# Tuning a minibinder against a bacterial phosphatase domain

The target was a phosphotyrosine protein phosphatase I domain-containing protein from Bacillota. Its binding site consisted mostly of loops, with a short stretch of helix alongside.

Target sequence: MRVLFVCTGNTCRSPMAEGLLKEKIRLIGKNKEAIKVSSAGLITVDGLEASEYSIEALNDRGIDIREHRSRRLTVNMIEEADLILTMTRAHKIAVTMKSEKAIGKTYTLKEYVDDTELEMDIADPFGMDMDAYLYCAEEISKALDLVISKITGELI

Starting minibinder, 86 residues: MERYLETMREEGFSEEYIEVFREFIRRLEELREEGASEEELVSFYRETRREVYRRFKDSGNLDELFRFLEQIDIYMIDFFEEIFDQ

Backbone model:
């Protein structure tokens, strides 16, 4: 199963989501080879490093994303993915407009796991303070606990 | 452009924000006409977000600031797709 995270720049939110989900799968142990995780961005170029605040936020959790390099989202990435998880509704629309093959497998992260009337977007911390990145990482981490349950069919 | 800015006025954005958005669009179109690379456009977008946040973070209305940054993002996504994805 291939899970693709999409945000704007692939330097702040989606690298954290990728790192967090990889670690959560590793800790489960029995599904880690069956689940492949990657990320890409809508407004980016290939090869940018993750934001230093994103690196720091995950380092506080014992997760190292310093080797992350940004990728511009391609149609091939959309086609190869089994599940596409975006950070915002605007990202979801952009992904589905880029390829019809995204329809039916593309969700915002919060939409995929929780259908509450709360804010359905994960705000972009880019250009903001470290606290914004820590808040963002916590939001993503909580949603990913539910993602794991849903894609593995196991209660976590 | 003018219809987009009028929509933003109807959504309650202050004239100060409207003028920032007008200048953002104007500069973006200049970069397009100059044949700016993907790298130049990404750099301009990232610097625009930083400048807007720095300028307005202490305005006392963070909701308006975050809503405005969302408008920048939506516009930029559409602009980037039109240029590079034919």
């Amino acid at each position: 199963m291939r899970v693709l995270f999409v945000c704007t720049g692939n330097t702040c939110r989606s690298p954290m989501a990728e790192g967090l989900l990889k670690e959560k799968i590793r800790l489960i142990g029995k599904n880690k080879e069956a689940i492949k995780v990657s990320s890409a961005g809508l407004i980016t170029v290939d090869g940018l490093e993750a934001s230093e605040y994103s690196i720091e936020a995950l380092n506080d959790r014992g997760i190292d994303i310093r080797e992350h390099r940004s990728r511009r989202l391609t149609v091939n990435m959309i086609e190869e993915a089994d599940l596409i998880l975006t950070m915002t509704r605007a990202h979801k629309i952009a992904v589905t407009m880029k390829s019809e093959k995204a329809i039916g497998k593309t969700y915002t992260l919060k939409e995929y796991v929780d259908d509450t009337e709360l804010e359905m977007d994960i705000a972009d911390p880019f250009g903001m303070d470290m606290d914004a990145y820590l808040y963002c990482a916590e939001e993503i981490s909580k949603a990913l606990d539910l993602v794991i349950s849903k894609i593995t069919g196991e209660l976590i | 452009m003018e219809r987009y800015l009028e929509t933003m006025r109807e959504e309650g954005f202050s004239e100060e924000y409207i003028e920032v958005f007008r200048e953002f669009i104007r500069r973006l179109e200049e970069l397009r006409e100059e044949g700016a690379s993907e790298e130049e456009l990404v750099s301009f977008y990232r610097e625009t977000r930083r400048e807007v946040y720095r300028r307005f973070k202490d305005s006392g209305n963070l909701d308006e600031l975050f809503r405005f940054l969302e408008q920048i993002d939506i516009y930029m996504i559409d602009f980037f797709e039109e240029i590079f994805d034919q």

Every structure and outcome described here came from computational prediction, and nothing was measured in the laboratory.

The binder presented helices 3 and 4 to the target, covering the nonpolar side chains of target I43, F126 and M128 and forming salt bridges with target R72, K98 and D124. Each candidate was built on the best design so far, called the baseline, and compared with it.

## Around target I43 and M128

The first candidate carried F80L, in helix 4, where the phenylalanine lay against target I43 and R72. It scored level with the baseline and was not kept. Leucine held on to I43 but lost R72, suggesting that the aromatic ring was dispensable.

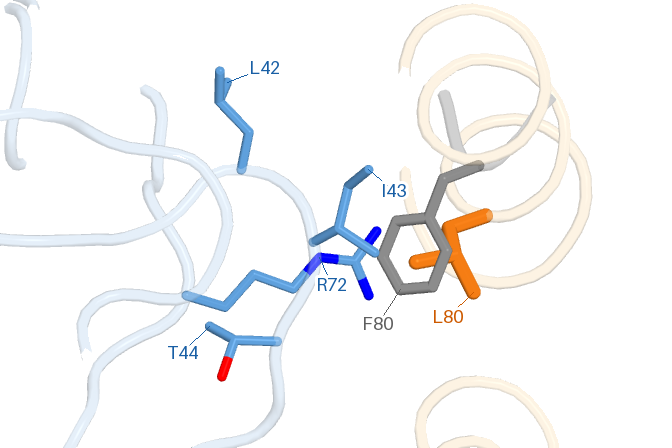
F80L beside target L42, I43, T44 and R72, with the old side chain gray, the new one orange and target residues blue. In every panel, a dashed line is a polar contact in that particular model; the text follows the consensus of the predictions, so the two can differ.

L69T replaced a helix 4 leucine that only grazed target M128. The predicted effect was positive, and T69 entered the baseline. Threonine made no lasting target contact, but binder I77 now reached target L42 and A94, so the benefit may have come indirectly, from how the helix settled.

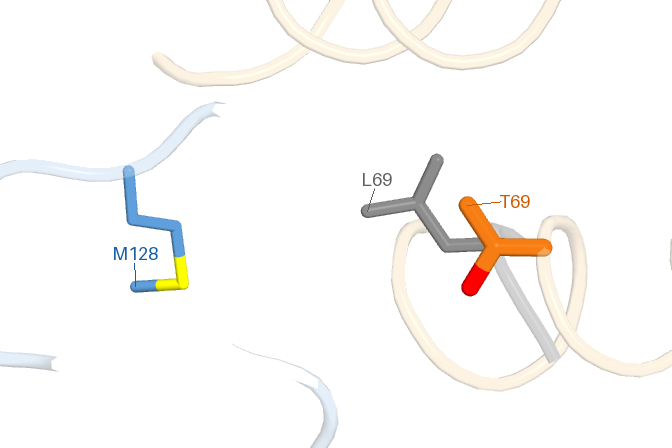
L69T shown with target M128.

The next candidate paired V42F, at a helix 3 valine resting on target I43 and T44, with F80K, at the ring touching target R72. It scored far below the baseline. F42 added target L48 and K80 traded R72 for I43, while binder Y45 lost target I43 and binder E81 lost its salt bridge to target K98. Crowding by the new ring or a positive charge near R72 could have been responsible, but neither substitution was tested alone.

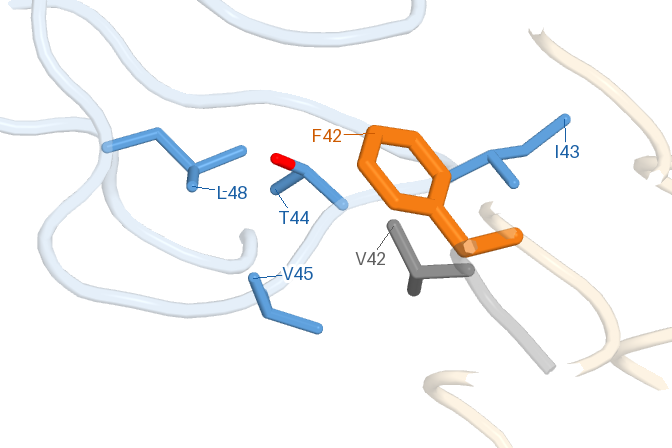
V42F among target I43, T44, V45 and L48.

F66P removed a helix 4 ring that leaned on target M128. This candidate came out ahead in the prediction and became the baseline. Proline had no steady target partner, yet binder E70 and D73 gained contacts with target A90 and I43, respectively, and no longer sat close to target D121 and D124. Proline restricts the backbone, and it may have adjusted the helix enough to ease repulsion between these acids.

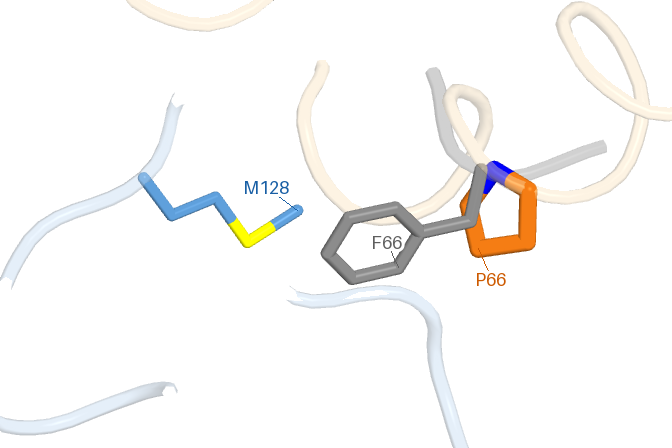
F66P shown with target M128.

## Helix 3 and its salt bridges

Binder R49 formed a salt bridge with target D124 and lay against target F126. With R49K, the design was expected to be a weaker binder, so arginine stayed. Lysine preserved both contacts but sat near the positive target R13, and binder E70 and D73 were again close to the target's acids. Repulsion may have contributed.

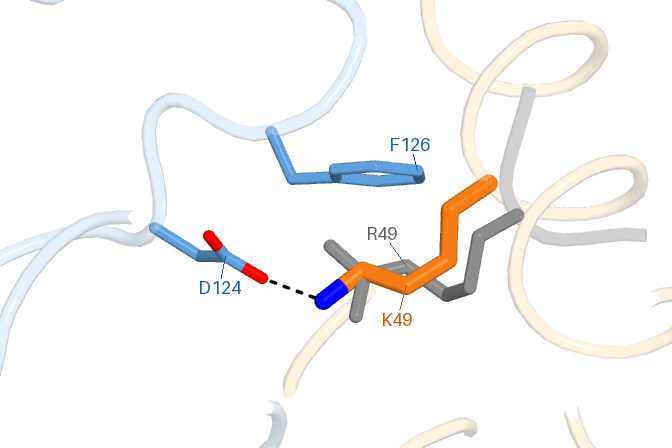
R49K beside target D124 and F126.

E38P and E39L came together in helix 3. E38 had bridged to target R72 and touched target V45, while E39 only skimmed V45. The pair scored above the baseline, and both were carried forward. P38 just brushed V45, L39 brushed V45 and target L48, and the salt bridge was gone. These contacts did not explain the gain, and neither substitution could be credited separately.

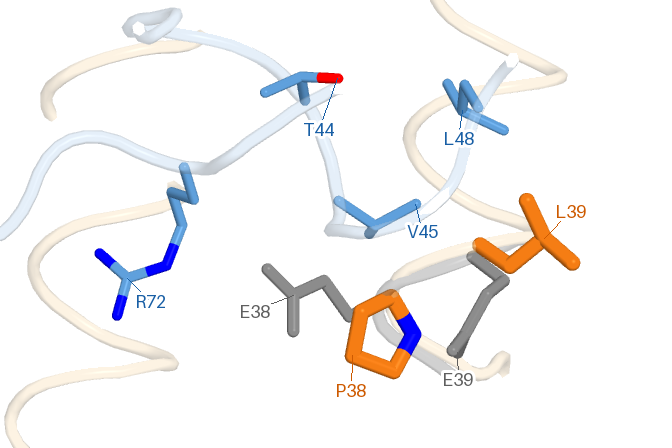
E38P and E39L near target T44, V45, L48 and R72.

R49K was tried again on this new baseline, where arginine still engaged target D124 and F126. The predicted effect was negative once more. Lysine kept both partners, this time with no new like-charge neighbors, so repulsion could not be the whole explanation. Arginine's broad, flat guanidinium group probably suited the acid and the ring better than lysine's compact amine.

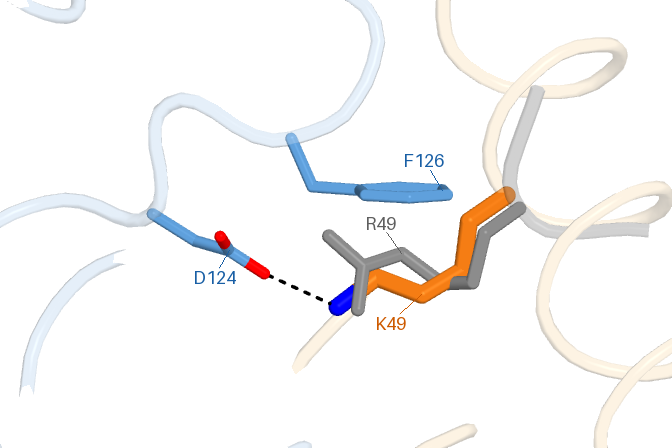
R49K shown with target D124 and F126.

## The face of helix 4

E70M and M76L altered two binder residues that rested on target A90 and I43, respectively. The candidate came out far behind in the prediction. Both new side chains kept the same partners, leaving the cause unclear. Losing a charge, introducing a branched side chain, or both might have mattered.

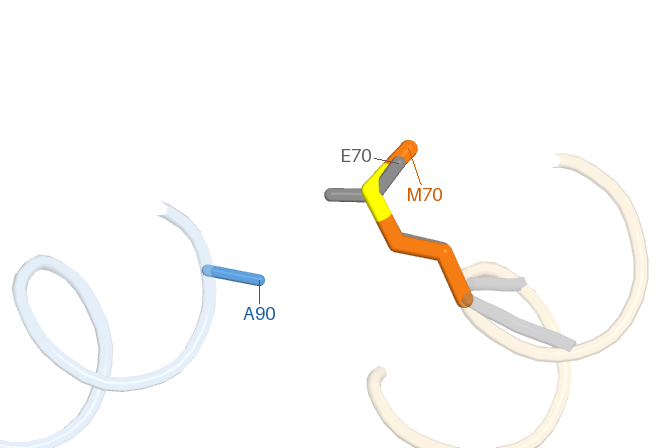
E70M beside target A90.

D73V put a nonpolar residue where aspartate met target I43. It scored below the baseline. Valine made only glancing contact with target T8 and I43, and binder E70 lost target A90. Although a greasy side chain might seem a natural partner for isoleucine, valine branches close to the backbone and may have fitted this helical position poorly.

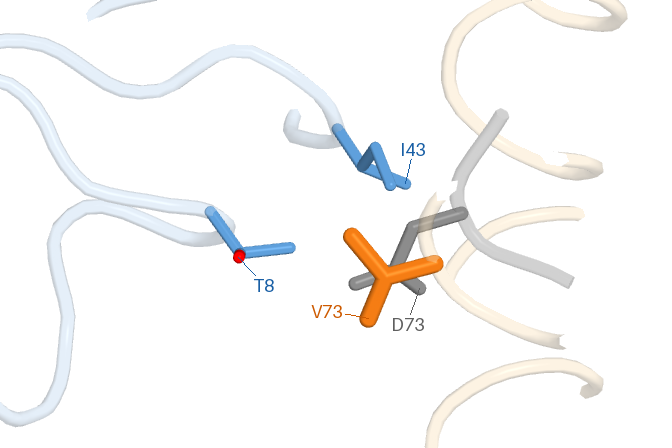
D73V near target T8 and I43.

M76I changed only the methionine lying against target I43. The result was expected to be a weaker binder. Isoleucine still touched I43, and binder I77 even gained target A94. Methionine's long, flexible chain plausibly followed the surface better than a branched one, which would also fit the earlier candidate containing M76L.

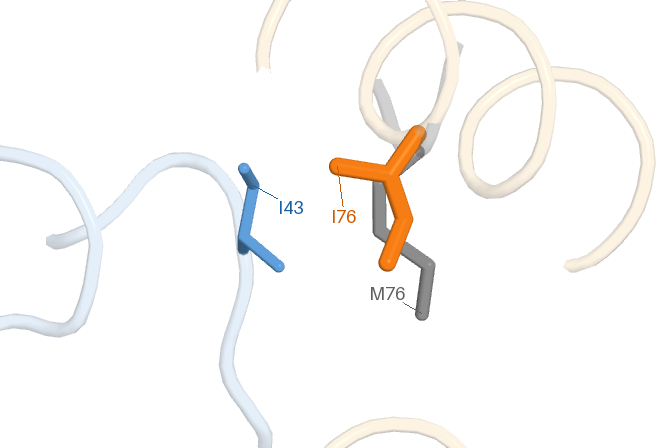
M76I beside target I43.

L65A trimmed a leucine at the fringe of target M128, while I77M replaced an isoleucine nestled against target L42 and I43. Together, their predicted effect was negative. M77 retained both partners, but A65 had no steady contact, and binder Y53 and E70 lost target G127 and A90, respectively. The smaller alanine may have loosened the local packing, though its effect was not isolated.

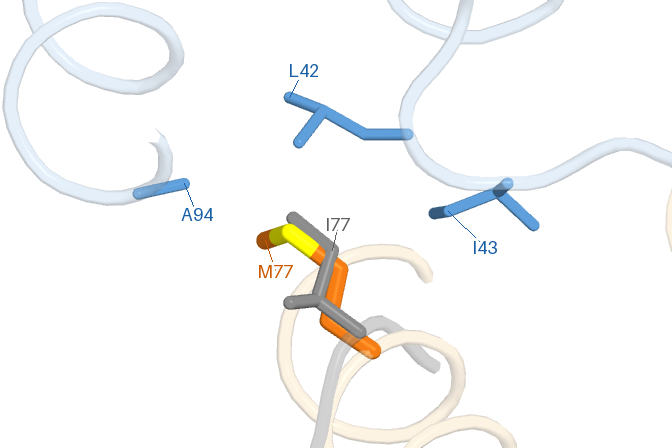
I77M among target L42, I43 and A94.

Another candidate combined I25M, at a helix 2 position with no regular target contact, and D73N, at the aspartate touching target I43. The prediction showed essentially no change, and the baseline stood. M25 remained off the interface and N73 still met I43. Asparagine resembles aspartate in shape but is neutral, hinting that shape mattered more here than charge.

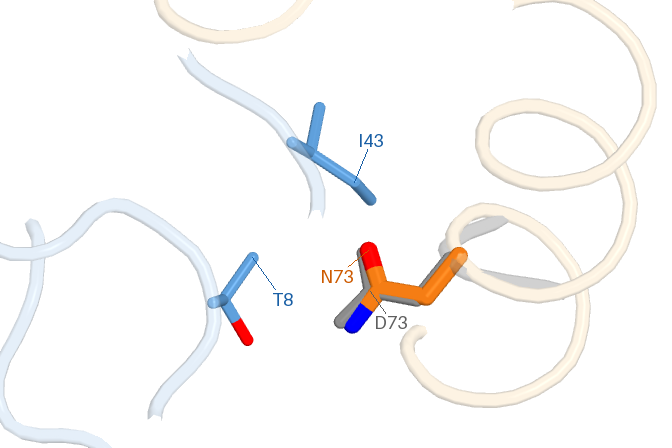
D73N near target T8 and I43.

D73N was then paired with I77M, changing two residues that shared target I43, with I77 also touching target L42. This combination scored about even with the baseline and was not adopted. Those contacts survived, and M77 added target A94. Methionine thus seemed tolerable, which cast more suspicion on L65A in the earlier pair.

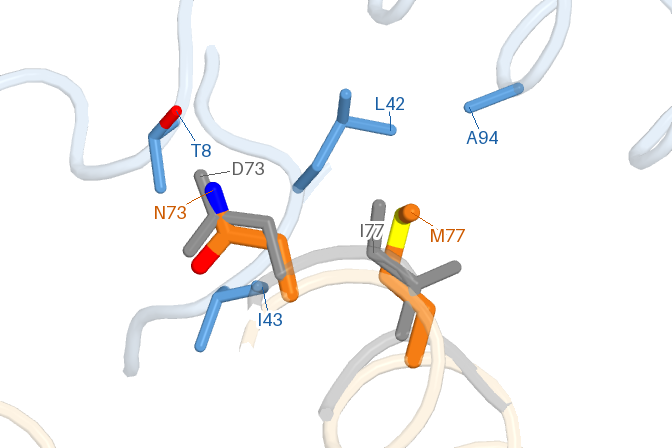
I77M and D73N with target T8, L42, I43 and A94.

L65M revisited the leucine that lightly touched target M128. Its predicted effect was neutral, so leucine remained. Methionine made the same faint contact, consistent with either sizable nonpolar side chain serving here.

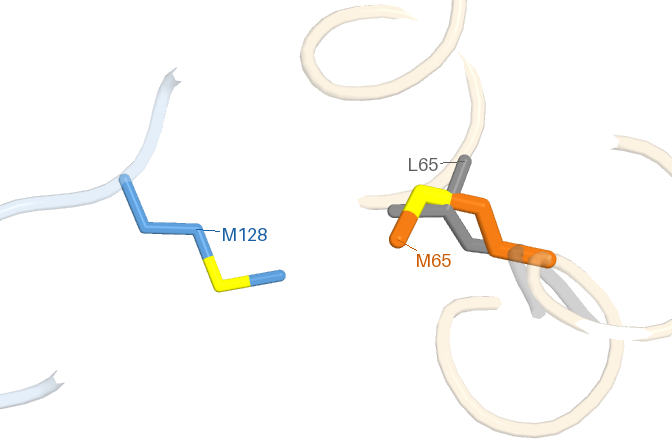
L65M shown with target M128.

## The side chains facing target D124, F126 and I43

R49I exchanged the arginine contacting target D124 and F126 for a branched hydrocarbon. It came out behind in the prediction. Isoleucine still reached F126 but could not form the salt bridge, the likely source of the loss.

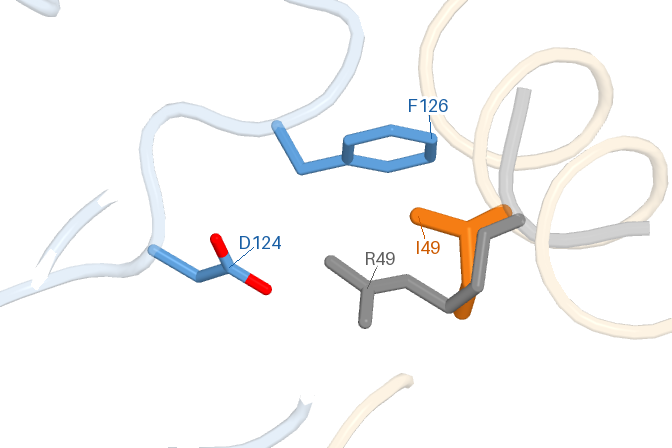
R49I beside target D124 and F126.

D73A shortened the aspartate resting on target I43. The design was expected to be a weaker binder. Like valine, alanine only skimmed target T8 and I43, and binder E70 again lost target A90, now lying near the like-charged target D121. A side chain of aspartate's shape and polarity apparently helped seat this part of helix 4.

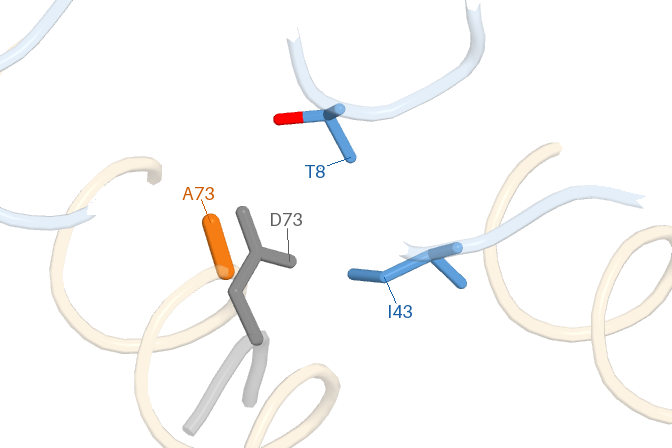
D73A near target T8 and I43.

R49A cut the arginine that engaged target D124 and F126 back to a methyl group. It scored below the baseline. Alanine retained contact with F126 but none with D124, again suggesting that nonpolar contact alone could not replace arginine.

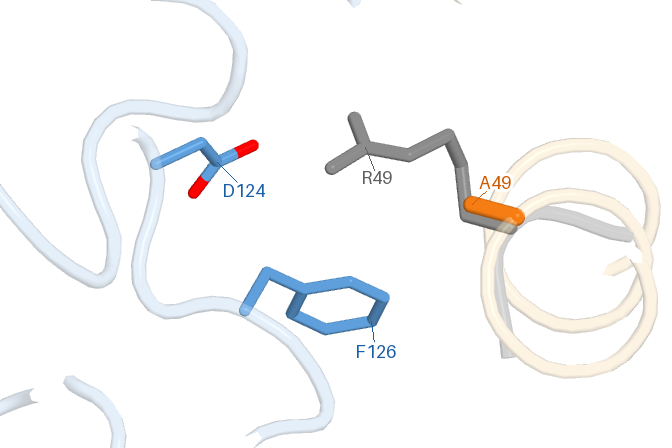
R49A beside target D124 and F126.

## The interface as a whole

The best design carried E38P, E39L, F66P and L69T. It came out far ahead of the starting minibinder in the prediction, and its interface was modelled with confidence.

Final sequence: MERYLETMREEGFSEEYIEVFREFIRRLEELREEGASPLELVSFYRETRREVYRRFKDSGNLDELPRFTEQIDIYMIDFFEEIFDQ

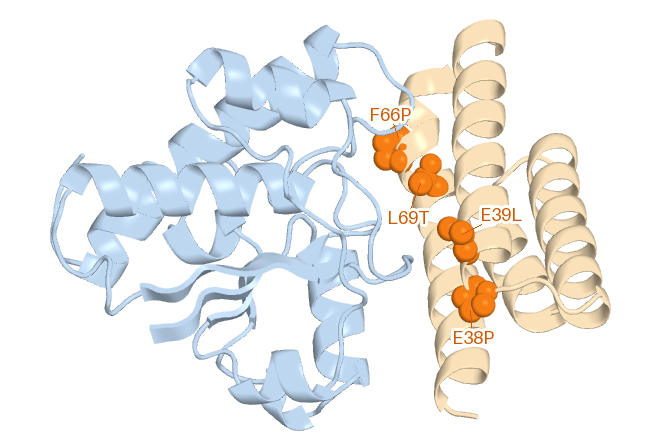
The final complex, with the target pale blue, the binder pale orange and side chains that differ from the start as orange spheres.

On binder helix 3, the predictions favored arginine at position 49, spanning target D124 and F126, over lysine, isoleucine or alanine. Binder R46 hydrogen-bonded to target T11 and joined binder R50 on target F126. Binder Y45 covered target T8 and I43, and binder Y53 covered target G127 and M128, although these four binder positions were never varied.

On helix 4, the predictions favored surrounding target I43 with flexible methionine at 76, aspartate or probably asparagine at 73, and isoleucine or probably methionine at 77. Binder E70, E81 and F84 completed the interface at target A90, K98 and R72, respectively. At the margins, proline at 66, threonine at 69 and the P38/L39 pair were preferred despite making little direct contact.

The predictions argued against replacing R49, placing valine or alanine at 73, or placing isoleucine at 76. They also disfavored L65A with I77M and, most strongly, V42F with F80K and E70M with M76L.